The surface this antibody covers on its target, a bacterial antitoxin Xre/MbcA/ParS-like toxin-binding domain-containing protein, is mostly a loop and the helices on either side of it. Hydrophobic side chains lie there among acidic and basic ones.

The target's sequence is: MVSTAKKIDLFANIPQSDFLGFSKNGEIRSKKVIEFLELNKNDVSVATGVPVSSIRYDKDRISKELKERIQEIANICQLVAQFFKGDAHKTAQWFWLPNPACGEISPRDLIRFGRYKKLLKMVHRSLQGELP

The starting antibody Fv is: VH: EVQLQQSGAELVKPGASVKLSCTASGFTHTYYLMHWVKQRPEQGLEWIGRIILGNGETKYDPKFQGKATITADTSSNSAYLQLSSLTSEDTAVYYCSRGWGSSLLEYWGQGTLVTVSA VL: DIQMTQSPSSLSASLGGKVTITCKASQDIDSYLAWYQHKPGKGPRLLIHYADRLEPGIPSRFSGSGSGRDYSFSISNLEPEDIATYYCLQLKGPRTFGGGTKLEIK

A model of the two together, with the target as the first chain:
Amino acid sequence: MVSTAKKIDLFANIPQSDFLGFSKNGEIRSKKVIEFLELNKNDVSVATGVPVSSIRYDKDRISKELKERIQEIANICQLVAQFFKGDAHKTAQWFWLPNPACGEISPRDLIRFGRYKKLLKMVHRSLQGELP
Amino acid sequence: EVQLQQSGAELVKPGASVKLSCTASGFTHTYYLMHWVKQRPEQGLEWIGRIILGNGETKYDPKFQGKATITADTSSNSAYLQLSSLTSEDTAVYYCSRGWGSSLLEYWGQGTLVTVSA
Amino acid sequence: DIQMTQSPSSLSASLGGKVTITCKASQDIDSYLAWYQHKPGKGPRLLIHYADRLEPGIPSRFSGSGSGRDYSFSISNLEPEDIATYYCLQLKGPRTFGGGTKLEIK
């Protein structure tokens, strides 16, 4: 059933659970996100806008900018996982396969091309049942 | 690293069929696209189609529907291009190509020459 | 089906010079476009993806630009190794290549 009007805060679609194990003690595990999507450093640089030479995941010195961009990407992954009721395999498959909403490329490619904000909007609309 | 090894050159007669192979090594994921591309002498590159190794779905350029059949064997990390009812127009070098888990044509095989000769 | 019109079909230029190749798509392809270098006896080499992003290891004298339907590819400071045929490829739909541009250096 379609609701009458949607008063949805764009950021209210933050996932309710850590379905993919991206957090520990309230802290994002940035490398786990990168590993889930199998992004190399060049991919991460393009996706986040952070220079390749500035990309570090494993120290208490990961830049705030990089961490925030990775958190935004992680949120997309968790929203898709929420749609698949926590099924990590179906979630991964969705990111790797071409999607008609993305043209003849995959959602993972949209991330690698620096278009993850476009992907977030598409995921948000799909979860609300507005897209086919 | 990722390598694409293609089968050897083929000399075939008109009307026959041929099946070319492309085996990938050095990749870590089963869900990727394998593309096939045709290059005739003095002609440009023509995209034939692609297969998704994880689920076997194919897509073809309309010019090659009925001519080309793309298949895959996930267990051997291989994709195949079958060309049927061969004519002289099918004489070409055929390339396989894939991305690192992407839709891009980043890595290319060495090419397989098919010669169709009466 | 998205058609790619690539110009010119051939091009001759001097060492150290600059050349520009264009591709026009039959519809908006949202920068889903790549440029390839193809030399005889070898598989094509990806130079640029997403219209303007150089692949790792590609010299900065190669560049791409454009959006919508109109895209350009340039090589500056031409070197003998740049002798090749160049192709654009759209990624928005089922792949289609441009007709190619043969580059010769006189």
């Amino acid at each position: 059933m379609v609701s009458t009007a949607k008063k949805i805060d764009l950021f209210a679609n933050i996932p309710q659970s850590d379905f993919l194990g991206f957090s520990k003690n309230g802290e994002i595990r940035s490398k786990k996100v990168i590993e889930f999507l199998e992004l190399n450093k060049n991919d991460v640089s393009v996706a986040t806008g952070v220079p390749v030479s500035s990309i570090r995941y494993d120290k208490d010195r990961i830049s705030k900018e990089l961490k925030e961009r990775i958190q935004e990407i992680a949120n997309i992954c968790q929203l898709v996982a929420q749609f698949f009721k926590g099924d990590a395999h179906k979630t991964a498959q969705w990111f790797w396969l071409p999607n008609p909403a993305c043209g003849e490329i995959s959602p993972r490619d949209l991330i690698r091309f620096g278009r993850y904000k476009k992907l977030l909007k598409m995921v948000h609309r799909s979860l609300q049942g507005e897209l086919p | 690293e990722v390598q694409l090894q293609q089968s050897g050159a083929e000399l075939v007669k008109p009307g026959a069929s041929v099946k070319l192979s492309c085996t990938a090594s050095g990749f870590t994921h089963t869900y990727y696209l394998m593309h096939w591309v045709k290059q005739r002498p003095e002609q440009g590159l023509e995209w034939i189609g692609r297969i998704i190794l994880g689920n076997g779905e194919t897509k073809y350029d309309p010019k090659f529907q009925g001519k080309a059949t793309i298949t895959a064997d996930t267990s051997s990390n291989s994709a195949y291009l079958q060309l049927s009812s061969l004519t002289s127009e099918d004489t070409a070098v055929y390339y396989c190509s894939r991305g690192w888990g992407s839709s891009l044509l980043e890595y290319w095989g060495q090419g397989t020459l098919v010669t169709v000769s009466a | 089906d998205i058609q790619m019109t690539q110009s010119p079909s051939s091009l001759s230029a001097s060492l150290g010079g600059k050349v520009t190749i264009t591709c026009k798509a039959s519809q908006d392809i949202d920068s889903y476009l790549a440029w390839y270098q193809h030399k005889p006896g070898k598989g094509p080499r990806l130079l640029i993806h997403y219209a303007d992003r150089l692949e790792p290891g590609i010299p900065s004298r190669f560049s791409g630009s454009g959006s919508g339907r109109d895209y350009s590819f340039s090589i500056s400071n031409l070197e003998p190794e740049d002798i090749a045929t160049y192709y654009c490829l759209q990624l928005k739909g089922p792949r289609t290549f441009g007709g190619g541009t043969k580059l010769e250096i006189k």

All the structures and effects described here are computational predictions, and none has been checked at the bench. Antibody residues are marked HC for heavy chain or LC for light chain and numbered sequentially along each chain; unmarked residues belong to the target. Each variant is built on, and compared with, the best design so far, called the template.

What happens when HC threonine 30 to lysine, HC glycine 101 to serine and LC tyrosine 32 to leucine come together? HC Thr30 has no lasting contact, the HC Gly101 backbone hydrogen-bonds to Arg108, and LC Tyr32 rests against Ile105, Leu110 and Phe113. The predicted effect is positive, and this variant becomes the template. HC Lys30 grazes His89, HC Ser101 hydrogen-bonds to Asp109, and LC Leu32 keeps Ile105 and Phe113. The new bond may help, but no replacement can be credited alone.

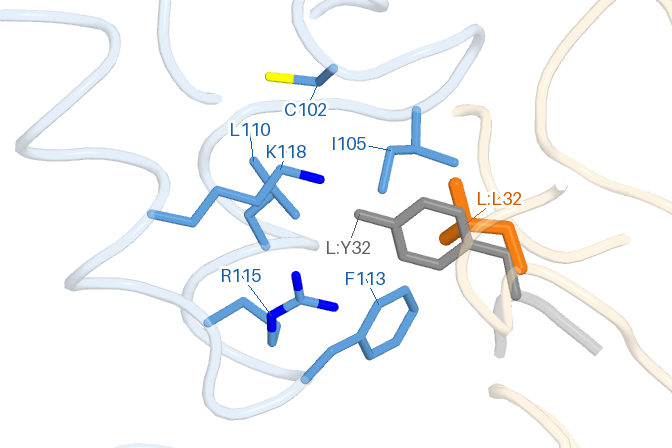
LC tyrosine 32 to leucine, with the old side chain gray, the new one orange, and target residues including Ile105, Leu110 and Phe113 blue. Throughout, dashed lines are the polar contacts of just the one model drawn; the discussion ignores those that don't recur across predictions.

How about HC tyrosine 31 to aspartate, LC lysine 92 to tyrosine and LC glycine 93 to asparagine? HC Tyr31 hydrogen-bonds to His89 and lies against Gln93, Trp96 and Leu97. LC Lys92 pairs backbone to backbone with Glu104, which LC Gly93 only brushes. The trio is predicted to impair binding severely. No reliable bound arrangement emerges, so the lost aromatic packing is only one possible cause.

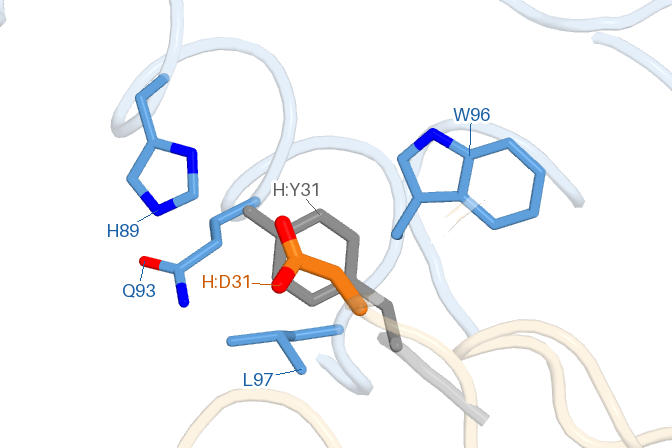
HC tyrosine 31 to aspartate, beside His89, Gln93, Trp96 and Leu97.

What does LC leucine 32 to serine do where the leucine meets Ile105 and Phe113? Its predicted effect is strongly negative, and the antibody cannot be placed on the target with confidence. Tyrosine and leucine both cover this hydrophobic patch, whereas serine is probably too small and polar.

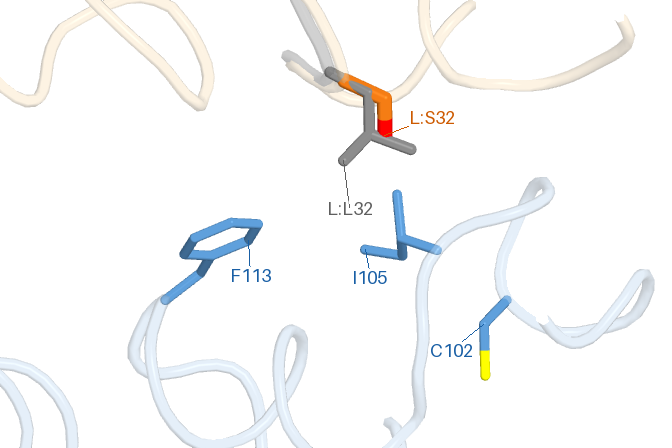
LC leucine 32 to serine, near Cys102, Ile105 and Phe113.

Does HC serine 102 to threonine matter, at a spot in the third heavy-chain loop that touches Pro98? The predicted effect is neutral, and the template stays. HC Thr102 hydrogen-bonds to Ser106 instead, apparently an even trade.

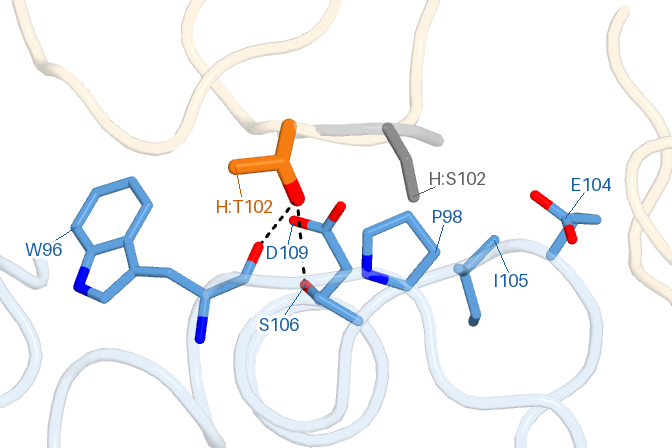
HC serine 102 to threonine, near Pro98, Ser106 and Asp109.

What about HC serine 103 to valine, next door? The serine sits against Ile105 and Asp109 and hydrogen-bonds to the latter. This replacement is predicted to impair binding. Valine keeps both neighbors and reaches Phe113, but has no hydroxyl to offer Asp109. That loss seems to outweigh the extra packing and new bonds from HC Ser102.

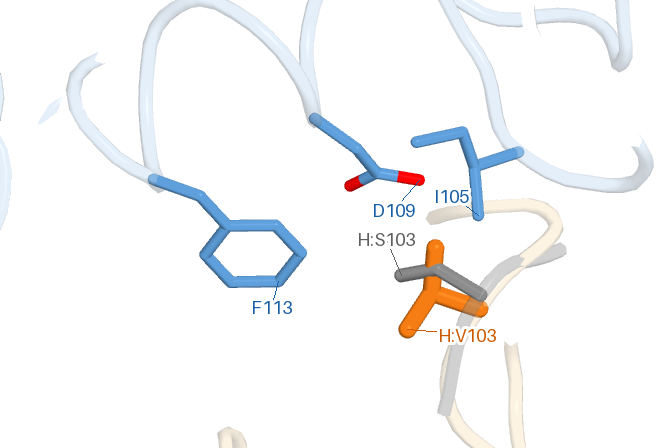
HC serine 103 to valine, with Ile105, Asp109 and Phe113.

How does LC proline 94 to lysine fare, given that the proline only skims Glu104? The predicted effect is large and negative. The lysine finds no stable partner, and other contacts vanish, including the backbone bond between LC Lys92 and Glu104. Proline restricts backbone motion, so it may hold the third light-chain loop in shape.

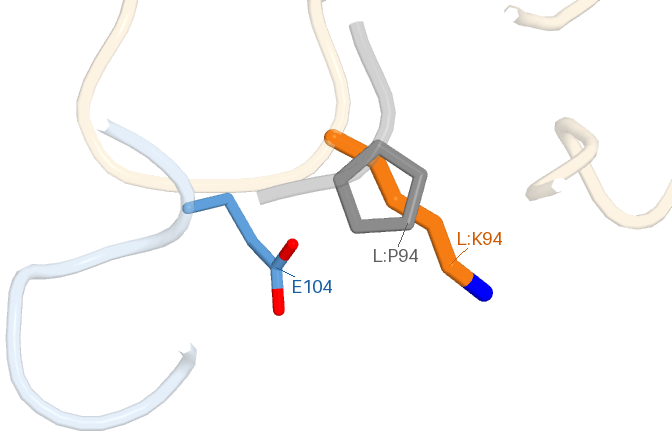
LC proline 94 to lysine, beside Glu104.

What comes of HC glycine 54 to valine, in the second heavy-chain loop, where the glycine makes no consistent contact? It is predicted to improve binding and joins the template. HC Val54 settles against Leu97, probably burying hydrophobic surface that glycine cannot reach.

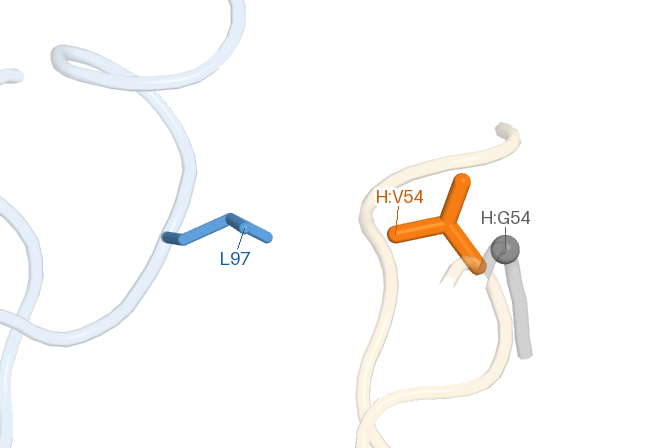
HC glycine 54 to valine, beside Leu97.

How does HC serine 103 to valine behave on this new template? Here the serine touches Ile105 and holds Asp109 through both its backbone and its side chain. The predicted effect is strongly negative. Valine stays against both residues but loses the hydrogen bonds, and LC Leu91 gives up a backbone bond to Glu104. Again, a nonpolar group seems a poor neighbor for the Asp109 carboxylate.

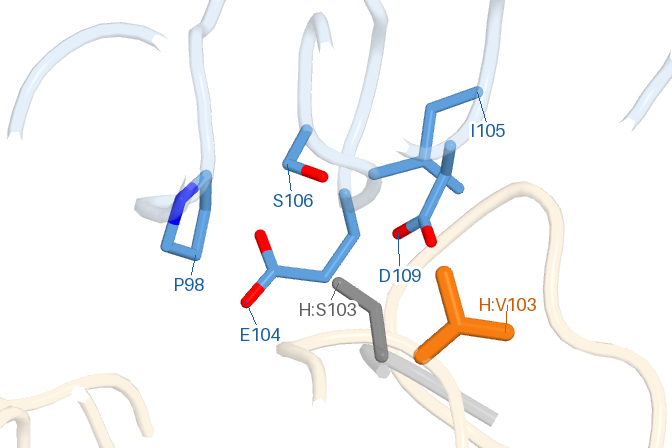
HC serine 103 to valine, among Glu104, Ile105, Ser106 and Asp109.

What if HC serine 102 to threonine and HC serine 103 to valine accompany LC arginine 53 to tyrosine? HC Ser102 grazes Asp109, HC Ser103 bonds to it, and LC Arg53 bonds to the Phe113 backbone. Together they are predicted to impair binding greatly. HC Thr102 bonds to Ser106 and Asp109, and LC Tyr53 to Asn42, but HC Val103 leaves Asp109 and the light chain loses backbone bonds to Glu104. The new contacts appear to be worth less than the old.

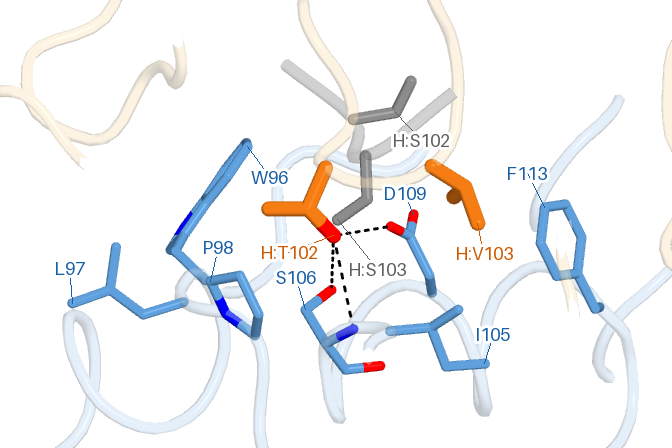
HC serine 102 to threonine and HC serine 103 to valine, with Ile105, Ser106, Asp109 and Phe113.

What does HC tyrosine 31 to tryptophan change, with the tyrosine lying on Gln93, Trp96 and Leu97? Predicted binding is about the same, so the tyrosine stays. The larger ring picks up His89 and Ala92 but leaves Leu97, suggesting that either aromatic suits this surface.

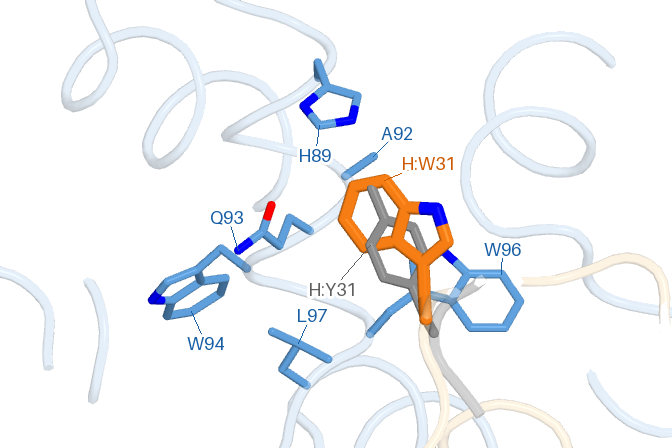
HC tyrosine 31 to tryptophan, with His89, Ala92, Gln93, Trp96 and Leu97.

And HC serine 101 to leucine, where the serine now lightly touches Trp96 and Arg108? The predicted effect is sharply negative, with no dependable model of the complex. A branched hydrophobic side chain may fit poorly among the nearby charges, though there are no contacts to confirm that.

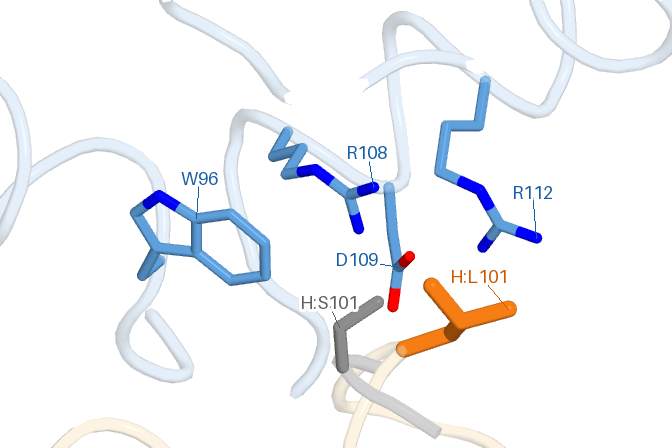
HC serine 101 to leucine, near Trp96, Arg108, Asp109 and Arg112.

What follows from HC tyrosine 31 to valine, LC arginine 53 to tyrosine and LC glycine 93 to tyrosine? HC Tyr31 covers Gln93, Trp96 and Leu97, LC Arg53 bonds to the Phe113 backbone, and LC Gly93 brushes Glu104. This variant is predicted to impair binding substantially. HC Val31 reaches only Trp96, LC Tyr53 moves to Asn42, and LC Tyr93 leans on Glu104 while LC Leu91 and LC Lys92 lose their backbone bonds to it. Thinner packing and a disturbed loop could both contribute.

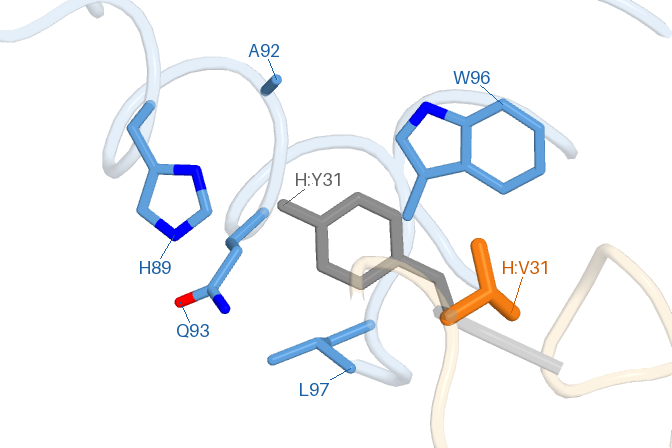
HC tyrosine 31 to valine, beside Gln93, Trp96 and Leu97.

How do HC asparagine 55 to serine, HC serine 103 to alanine and LC glycine 93 to glutamate combine? HC Asn55 skims Leu97, HC Ser103 holds Asp109, and LC Gly93 just reaches Glu104. A large negative effect is predicted. HC Ser55 has no steady partner, HC Ala103 bonds to Asp109 only through its backbone, and LC Glu93 puts a negative charge beside Glu104. Repulsion and the missing hydroxyl are plausible causes that this variant cannot separate.

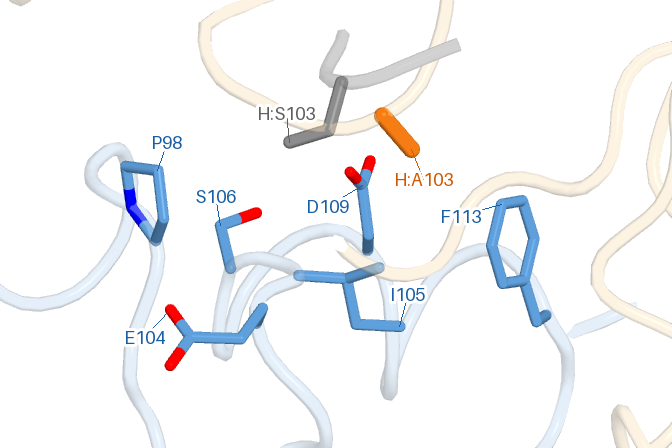
HC serine 103 to alanine, with Glu104, Ile105 and Asp109.

What is the effect of HC leucine 33 to phenylalanine, where the leucine rests on Pro98? It is predicted to impair binding. The ring still meets Pro98, but HC Tyr31 leaves Leu97, and HC Ser103 and LC Arg53 lose some hydrogen bonding. The extra bulk may nudge the antibody out of position.

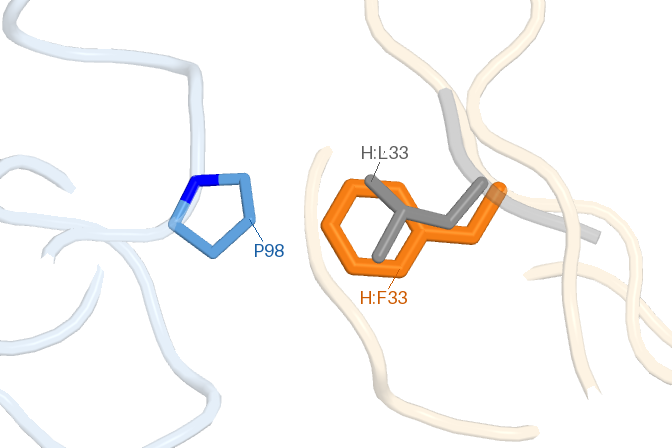
HC leucine 33 to phenylalanine, beside Pro98.

Where does HC serine 102 to histidine lead, starting from a faint contact with Asp109? The predicted effect is negative. Histidine lies against Trp96 and bonds to its backbone, while HC Tyr31 loses Leu97. Since threonine alone is tolerated on the earlier template, this position may prefer small side chains.

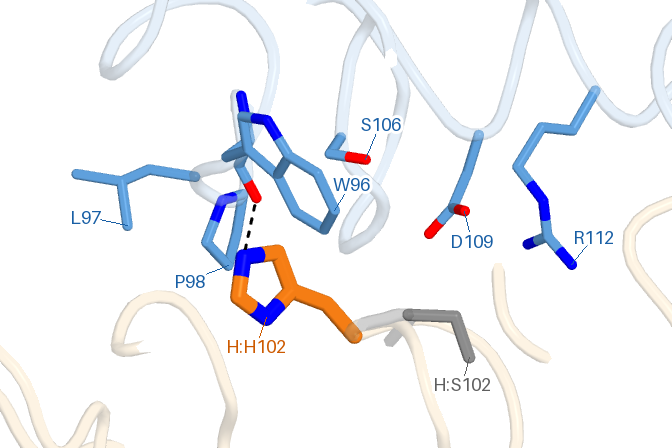
HC serine 102 to histidine, near Trp96, Leu97 and Asp109.

What do HC serine 101 to lysine, LC aspartate 30 to glycine and LC leucine 91 to tryptophan do together? HC Ser101 grazes Trp96 and Arg108, LC Asp30 forms salt bridges with Arg115 and Lys118, and LC Leu91 shares a backbone bond with Glu104. Predicted binding is essentially unchanged, and the template is kept. HC Lys101 forms a salt bridge with Glu38 and lies along Trp96, so a long side chain can fit here. LC Trp91 covers Ile105 and Phe113. Meanwhile, LC Gly30 offers only a backbone bond to Arg115, and HC Ser103 switches from Asp109 to the Glu104 backbone. Gains and losses probably cancel.

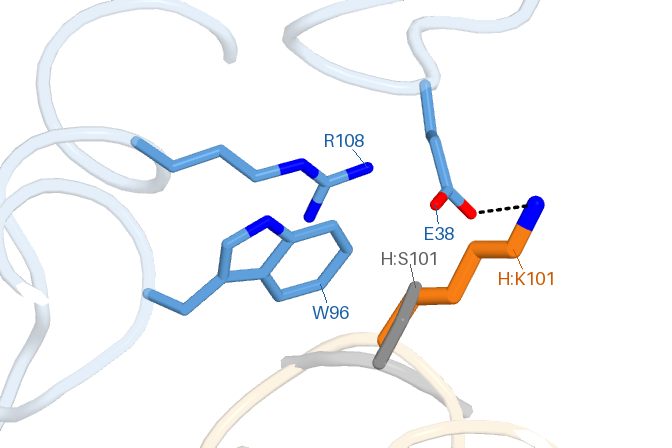
HC serine 101 to lysine, with Glu38, Trp96 and Arg108.

The best design overall carries HC Lys30, HC Val54, HC Ser101 and LC Leu32. This set is predicted to improve binding greatly over the start, although confidence in the modelled interface is only moderate.

Its sequence is: VH: EVQLQQSGAELVKPGASVKLSCTASGFTHKYYLMHWVKQRPEQGLEWIGRIILVNGETKYDPKFQGKATITADTSSNSAYLQLSSLTSEDTAVYYCSRGWSSSLLEYWGQGTLVTVSA VL: DIQMTQSPSSLSASLGGKVTITCKASQDIDSLLAWYQHKPGKGPRLLIHYADRLEPGIPSRFSGSGSGRDYSFSISNLEPEDIATYYCLQLKGPRTFGGGTKLEIK

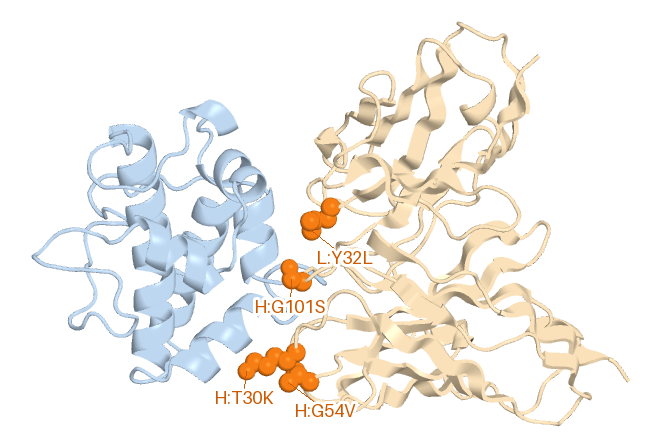
The whole final complex, with the target pale blue, the antibody pale orange, and side chains that differ from the start as orange spheres.

For this target, the predictions favor covering two hydrophobic patches. Around Trp96, Leu97 and Pro98, that means an aromatic at HC 31 and aliphatic side chains such as HC Leu33, HC Ile52 and HC Val54. Around Ile105 and Phe113, it means a sizeable hydrophobic residue at LC 32, supported by HC Leu104 and LC Tyr50.

They also favor polar partners for the target's charges. HC Ser103 supplies a small hydroxyl-bearing side chain for Asp109. HC Arg50 and HC Lys59 pair with Glu104, whose backbone bonds to the third light-chain loop, and LC Asp30 meets Arg115 and Lys118. The choices to avoid, on these predictions, are serine at LC 32, valine at HC 103, leucine at HC 101, bulky rings at HC 33 or HC 102, and probably anything that reshapes the loop around LC Gly93 and LC Pro94.